# Fitting a nanobody to PdxT, mutation by mutation

An arginine on a loop of PdxT lay against two hydrophobic side chains of the starting nanobody and paired its charge with an aspartate. Around it, the site offered a strand with an exposed isoleucine, an alanine-rich helix and an acidic loop. The target was the PdxT subunit of pyridoxal 5'-phosphate synthase from Solibacter usitatus.

Target sequence: MKKVGVLSLQGDFAAHGAALERAGAQPVFVREREQLNQIEGLILPGGESTTMLKLLRYEDLFDDVAEFGRTKPVFGTCAGAILMAKGVTNPAQESFGLVDIEVERNAYGRQTDSRIAQVRPFPDFENRTAPGELKAVFIRAPIIRRIEDGVRVLASYQGDPVLIEQGRFLVATFHPELTDDARVHSLFLSKL

Starting nanobody: EVQLVESGGGLVQPGGSLRLSCAASGFDPSKYLFGWFRQAPGQEREFVALIVWKFGIIDYEDSAKGRFTISRDNAKNTVYLQMNSLKPEDTGVYFCAAVSLSVNSPEKYEYWGQGTQVTVSS

A model of the two together, with the target as the first chain:
């Protein structure tokens, strides 16, 4: 059983723990640098990206997570997607800069009243996991505004990429951890 | 039978407070996202706040942020909306709604309460 870390300084890390178990992995809730030695991949959860950055600096973990991402798989959802993006706007924010995308943080005009959408993933995602629509939960979700050539889009919603990958990295602007669909986490596990 | 029953509405002066309750029965709330919505006269229904029951994850529309607090009580199967610093613009009928987080369920809110009136005027 593979061990996968979830950054547990702030946000919905418990939901990712449950999602990892559904996908057949053992979650490790990461609060200290020594725990990074126990895991094969790391999830950056949803929550408040500004607060996560402050806590990463306070706990002296920022550089350790950045170093982890240089060689190991990292998966970011919602606020975690902001932390992984090379460029962050509205407002600008420091990040790990792991993925060649630009995200806009305060994109409120794109949210639906229900916060839930059915998304048809691209065939490459379905072929690597299983067919069927994704139930995407958008809670204060960023919007991916630009992607560079090395980025593959796995799903879009209303013209915006919402699930993308680049090598060992996976990024979702929505919350796959809040439904019982294990496919997005299973795809991440395939990168370990 | 699934039911959502709102209560706690009333008449209040600007700056006042009200606490709305939404009692849920007939289903397991842990698999649902709950929302509060409001509808002013002549207006479309608008989102106010949400809570993901199992994990307590919340969100608010901009005008409610900092003034309203959504919460839930597991023992009572009840969602609350604490409304502080009320303004005349907050006047309307407030509805509780629930939508399943199961992949096999529709994306629309499945269950709606009958609403409770909130009136903010001097």
């Amino acid at each position: 059983m593979k061990k996968v870390g979830v950054l547990s300084l702030q946000g919905d890390f418990a939901a990712h723990g449950a999602a990892l178990e559904r996908a057949g992995a053992q979650p490790v809730f990461v609060r200290e640098r020594e725990q990074l030695n126990q895991i094969e991949g790391l999830i950056l959860p949803g929550g408040e990206s500004t607060t996560m950055l402050k806590l990463l600096r306070y706990e002296d973990l920022f550089d350790d997570v950045a170093e982890f991402g240089r060689t190991k798989p990292v998966f970011g959802t919602c606020a975690g997607a902001i932390l992984m993006a090379k460029g962050v706007t509205n407002p600008a924010q420091e990040s790990f800069g792991l993925v060649d995308i630009e995200v806009e943080r305060n994109a409120y005009g794109r949210q639906t009243d229900s916060r839930i959408a059915q998304v048809r993933p691209f065939p490459d995602f379905e072929n690597r996991t299983a067919p069927g629509e994704l139930k995407a939960v958008f809670i204060r979700a960023p919007i991916i505004r630009r992607i560079e050539d090395g980025v593959r889009v796995l799903a879009s919603y209303q013209g915006d990429p919402v699930l993308i990958e680049q090598g060992r990295f996976l990024v979702a602007t929505f919350h796959p951890e809040l439904t019982d669909d294990a496919r997005v986490h299973s795809l991440f596990l395939s990168k370990l | 039978e699934v039911q959502l029953v709102e209560s706690g509405g009333g008449l209040v002066q600007p700056g006042g407070s009200l606490r709305l309750s939404c009692a849920a029965s007939g289903f397991d709330p842990s698999k649902y996202l709950f929302g509060w919505f409001r509808q002013a006269p002549g207006q479309e229904r608008e989102f106010v706040a949400l809570i993901v029951w199992k994990f307590g994850i919340i969100d608010y529309e901009d005008s409610a942020k900092g003034r309203f607090t959504i919460s839930r009580d597991n023992a009572k199967n009840t969602v609350y909306l604490q409304m502080n610093s009320l303004k005349p613009e907050d006047t309307g009928v407030y509805f509780c709604a629930a939508v399943s987080l199961s992949v096999n369920s529709p994306e629309k809110y499945e269950y709606w309460g009958q609403g409770t009136q909130v009136t903010v005027s001097s």

Every structure and outcome here came from a computer prediction, with nothing measured in the lab. A script made each set of mutations on the best design so far, the incumbent. Numbering is sequential along each chain, not an antibody scheme.

## 1. V99->I and Y109->L

In the binder's CDR3, V99 rested on target I116 and Y109 on target S114. Mutating both left predicted affinity about the same, and the starting design stayed. I99 kept the I116 contact, while L109 only grazed target K135. Gains elsewhere, including binder F37 against target T112, may have offset the losses.

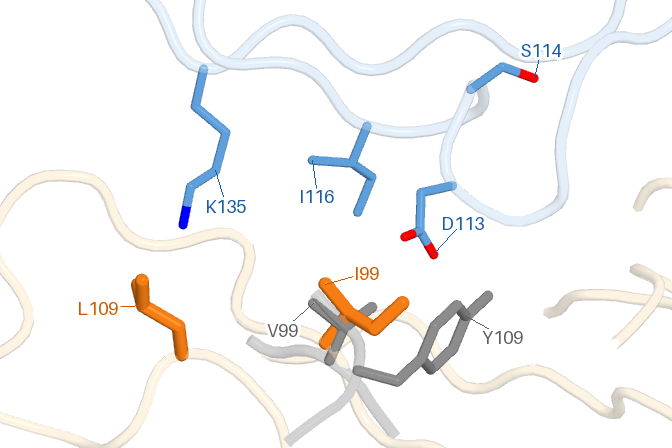
V99->I and Y109->L near target S114, I116 and K135, with old side chains gray, new ones orange and target residues blue. These views use one predicted model apiece and draw its polar contacts as dashes; the text follows the consensus of the predictions, so the two can differ.

## 2. S100->N and S102->V

Both CDR3 serines made backbone hydrogen bonds with target K135. The predicted effect was neutral, so neither mutation was kept. N100 preserved its bond, as backbone contacts often allow, while V102 traded its bond for packing against target D180.

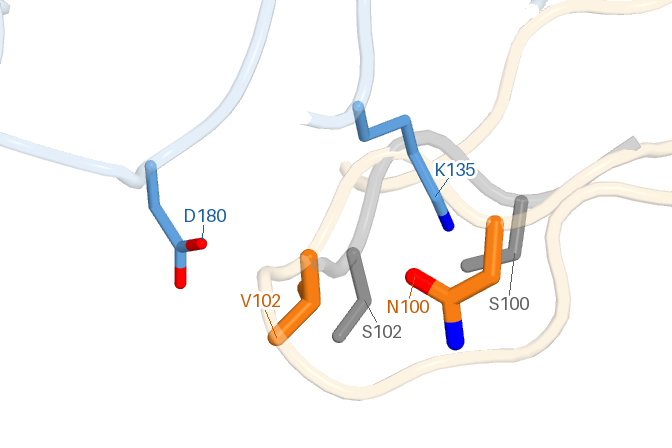
S100->N and S102->V beside target K135 and D180.

## 3. P106->E and E107->G

Binder P106 brushed target K135, while E107 lay against target I116 and Q118 and hydrogen-bonded to the Q118 backbone. Predicted affinity increased, and this design became the incumbent.

E106 made a backbone hydrogen bond with K135, and G107 gave up nearly all contact. Elsewhere, binder E61 paired with target R115, and binder L101 met target T179. This comparison alone could not credit either mutation.

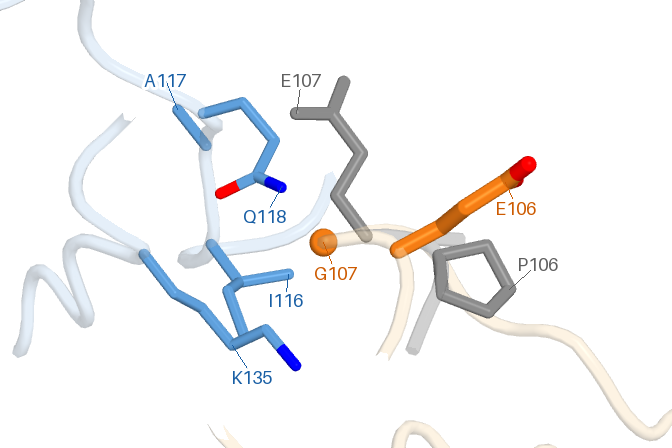
P106->E and E107->G beside target I116, A117, Q118 and K135.

## 4. S102->V

This design changed only binder S102, with its backbone hydrogen bond to target K135. By the model, it was about as likely to bind as the incumbent, which stayed. Valine again exchanged that bond for contact with target D180, apparently an even trade.

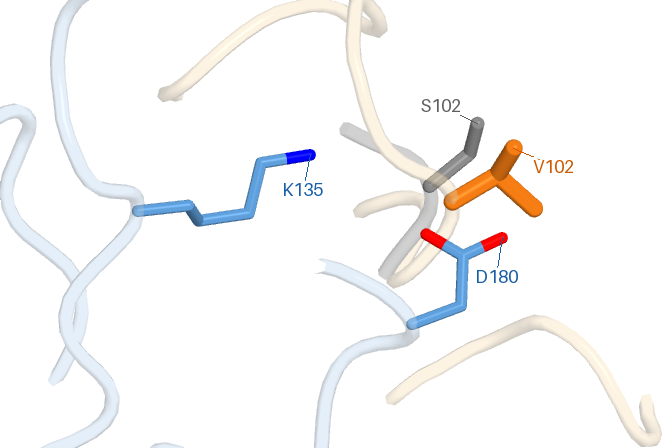
S102->V with target K135 and D180.

## 5. S102->V and G107->E

Binder S102 bonded to target K135, while G107 skimmed target I116, Q118 and K135. The pair was expected to reduce affinity and was dropped.

V102 touched target D180 and kept the backbone bond, but E107 found no stable partner. Since valine alone had been neutral, the comparison pointed to glutamate. A carboxylate may be costly here because it sheds water without gaining a salt bridge.

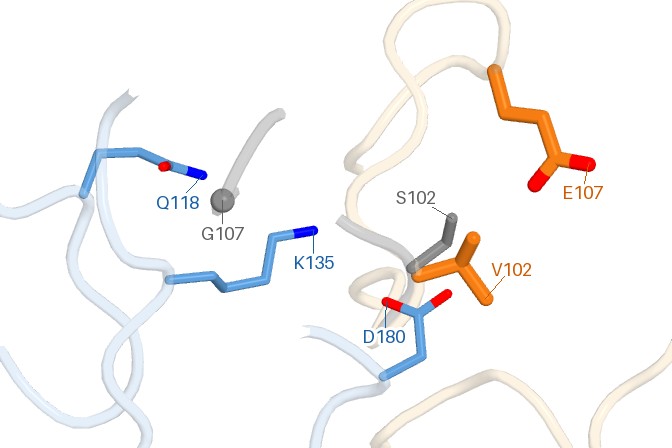
S102->V and G107->E near target Q118, K135 and D180.

## 6. E106->P

Binder E106, which made a backbone hydrogen bond with target K135, reverted to proline. The predicted effect was positive, giving a new incumbent that differed from the start only by E107->G.

P106 kept the bond, and no added contact explained the gain. Proline may have steadied the loop by restricting its backbone. The improvement in design 3 could now be traced to position 107.

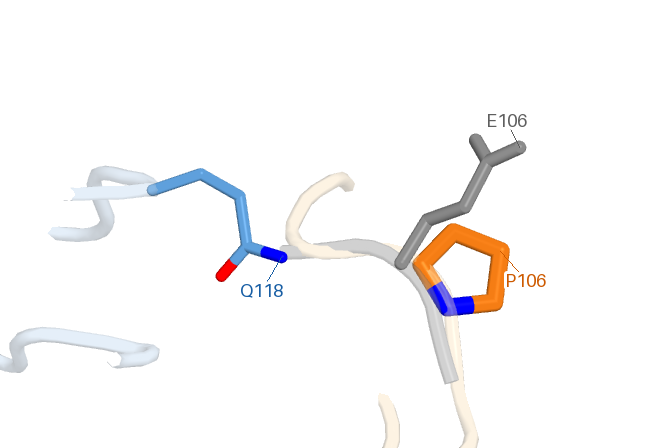
E106->P near target Q118.

## 7. V99->E and S102->V

In the incumbent, binder V99 only grazed target I116, and S102 still bonded to target K135. Predicted affinity decreased, and the pair was discarded.

E99 met I116 and formed a salt bridge with K135, while V102 made little contact. Binder S105 and P106 lost their backbone bonds to K135, so the new charge pair may have come at the loop's expense.

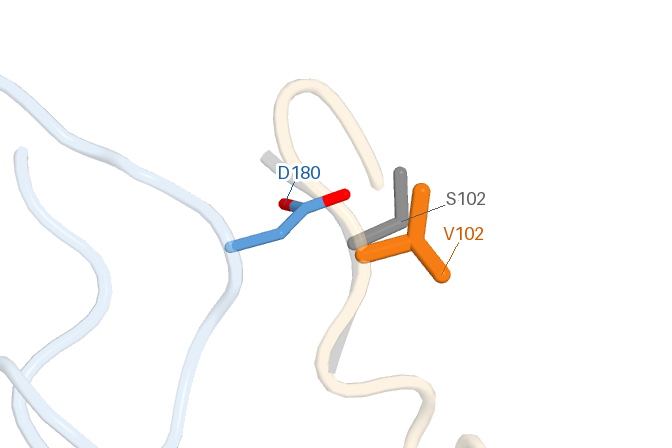
S102->V near target D180.

## 8. Y32->F and V99->E

Binder Y32 in CDR1 had no lasting target contact, and V99 lay at the edge of target I116. Predicted affinity hardly moved, leaving the incumbent in place.

F32 likewise found no partner. E99 again paired with target K135, but binder S105 and P106 now moved their backbone bonds to target Q118. Those replacements might explain why this pair fared better than the previous one.

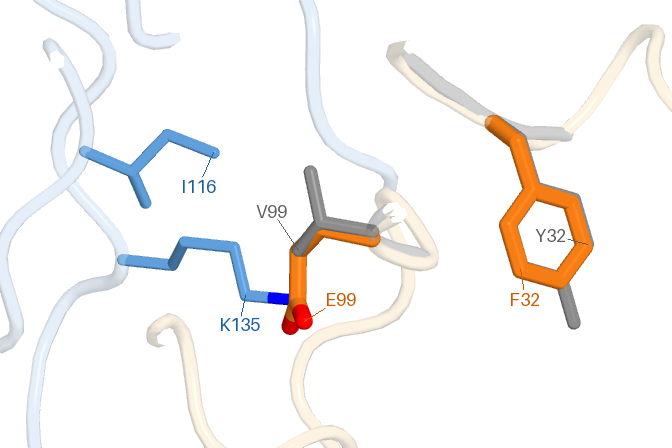
Y32->F and V99->E with target I116 and K135.

## 9. D59->E and S105->G

In CDR2, D59 formed salt bridges with target R115 and R140 and touched I139. In CDR3, S105 made two hydrogen bonds with target K135. The mutations were expected to leave affinity much the same and were not carried forward.

E59 touched the same three residues but bridged only to R115, and G105 retained the backbone bond. A new salt bridge from binder E61 to target R110 may have compensated.

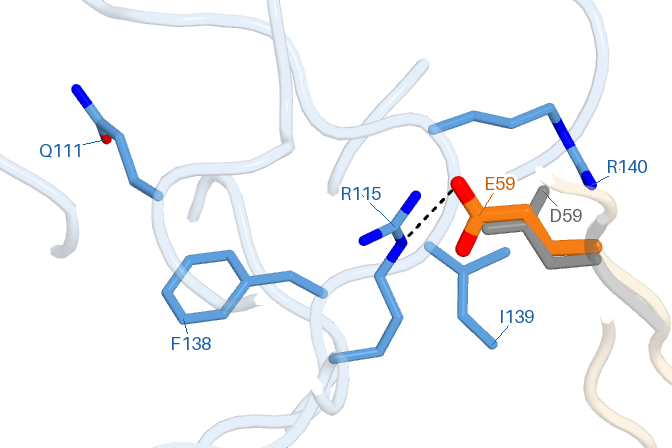
D59->E among target R115, I139 and R140.

## 10. F55->W and G107->W

Binder F55 in CDR2 sat on target A15, while G107 scarcely reached target I116, Q118 and K135. With two tryptophans, the design was more likely to bind, by the model, and became the incumbent.

W55 spread across target A14, A15 and A18. W107 covered I116, A117, Q118 and K135 and hydrogen-bonded to Q118. Alanines leave a shallow surface that plausibly suits a broad ring, though this design could not separate the two contributions.

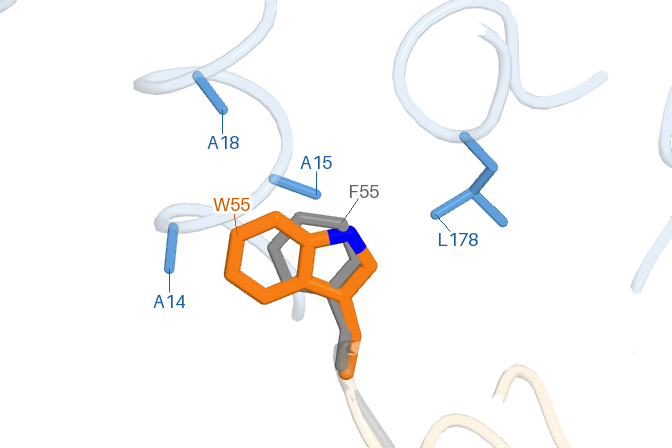
F55->W beside target A14, A15, A18 and L178.

## 11. D59->Q and S102->D

Binder D59 bridged target R115 and R140, while S102 hydrogen-bonded to target K135 and D180. Predicted affinity fell sharply, and the incumbent stayed.

The model could not place this nanobody reliably, so there were no contacts to interpret. Chemistry suggested two possible causes: glutamine removed the charge between two arginines, and aspartate put a negative charge near D180.

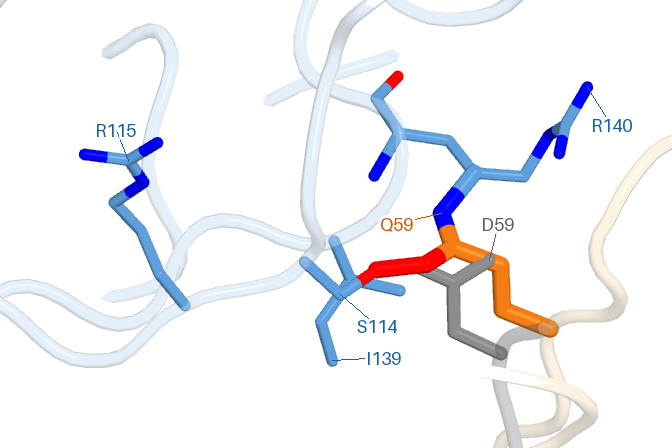
D59->Q with target S114, R115, I139 and R140.

## 12. W55->L

Binder W55 covered target A14, A15 and A18. Replacing it with leucine had a strongly negative predicted effect, so tryptophan remained. L55 made only glancing contact with target A15 and L178, and binder D59 lost its salt bridge to target R140. The smaller, branched side chain probably could not span the helix face.

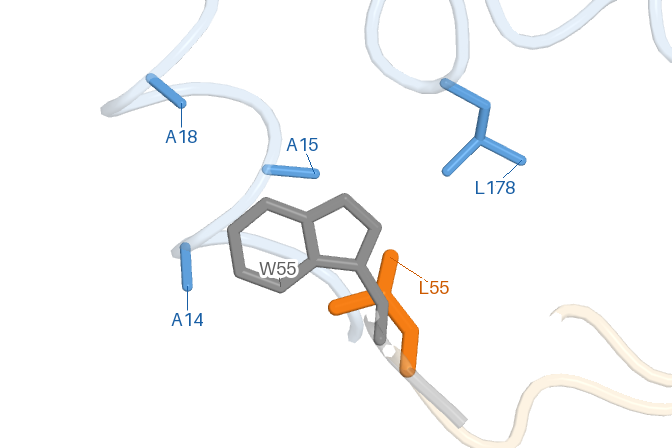
W55->L beside target A14, A15, A18 and L178.

## 13. W55->Y and I58->T

Binder W55 lay over the three alanines, and I58 made a backbone hydrogen bond with target R140. By the model, this design was less likely to bind, and it was set aside.

T58 preserved the bond. Y55 reached target A14, A15 and L178 but missed A18, a plausible cause, although threonine could not be cleared.

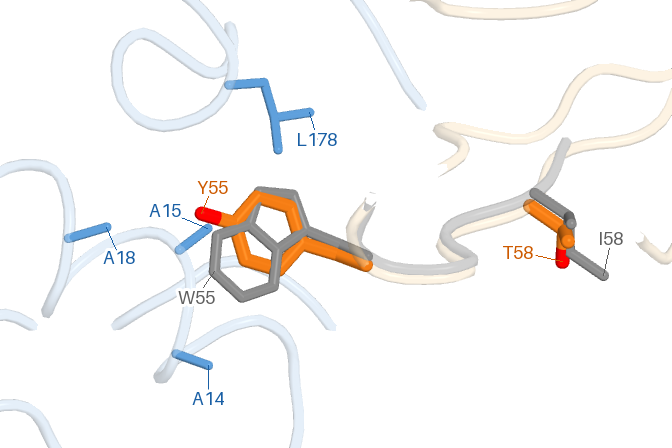
W55->Y and I58->T with target A14, A15, A18 and L178.

## 14. W55->F

Binder W55, on the same alanine patch, reverted to phenylalanine. Predicted affinity decreased, and the incumbent held. F55 touched target A14 and A15 but not A18, and binder I58 lost its bond to target R140.

This isolated a benefit from W55. Phenylalanine cost less than leucine, consistent with a preference for a wide aromatic face.

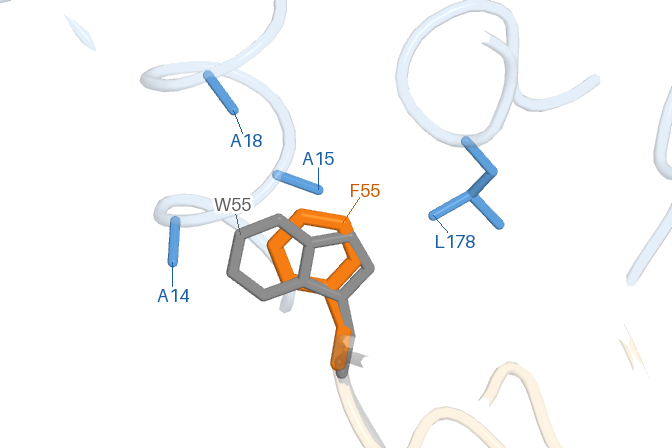
W55->F beside target A14, A15, A18 and L178.

## 15. L101->T

In CDR3, L101 leaned on target T179 and shared a backbone-to-backbone hydrogen bond with target D180. Threonine was expected to reduce affinity and was not kept. The bond survived, but the T179 contact vanished, as did binder V99's contact with target I116. Leucine's longer, nonpolar side chain probably helped seat the loop.

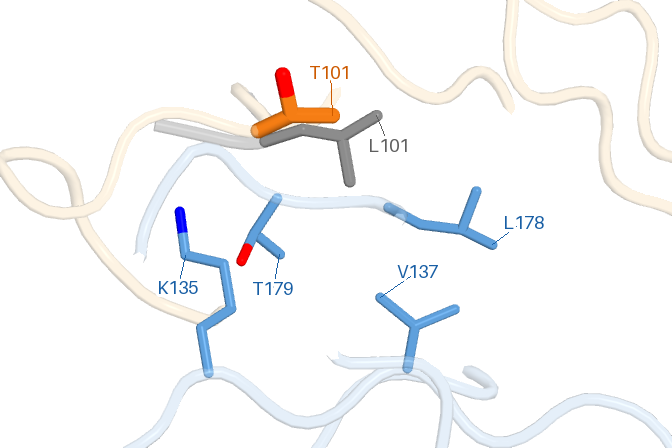
L101->T near target K135, V137, L178 and T179.

## What this target wants

The best design was design 10, which differed from the start by F55->W and E107->W. By the model, it was far more likely to bind than the starting nanobody, and its interface was confidently predicted.

Final nanobody: EVQLVESGGGLVQPGGSLRLSCAASGFDPSKYLFGWFRQAPGQEREFVALIVWKWGIIDYEDSAKGRFTISRDNAKNTVYLQMNSLKPEDTGVYFCAAVSLSVNSPWKYEYWGQGTQVTVSS

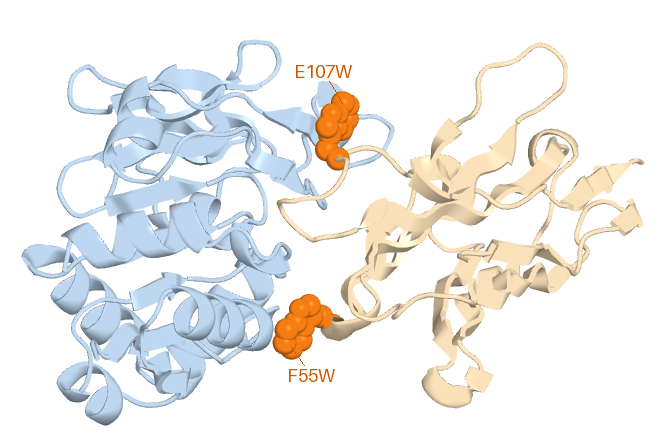
The final complex, with the target pale blue, the binder pale orange and the side chains changed from the start as orange spheres.

The predictions favor tryptophan at binder position 55, spanning target A14, A15 and A18. They also favor leucine at 101 against target T179, and proline over glutamate at 106. Tryptophan at 107 covered the target strand from I116 to Q118, although its own benefit was never isolated.

Around target R115, the favored design kept binder F47 and L50 for packing and an acid at 59, where aspartate also reached target R140. CDR3 held target K135 and D180 largely through backbone hydrogen bonds, and adding a salt bridge to K135 brought no predicted gain in either pairing tried.

The predictions argue against smaller side chains at binder position 55, threonine at 101 and glutamate at 107. They also strongly disfavor neutralizing position 59 while placing an acid at 102.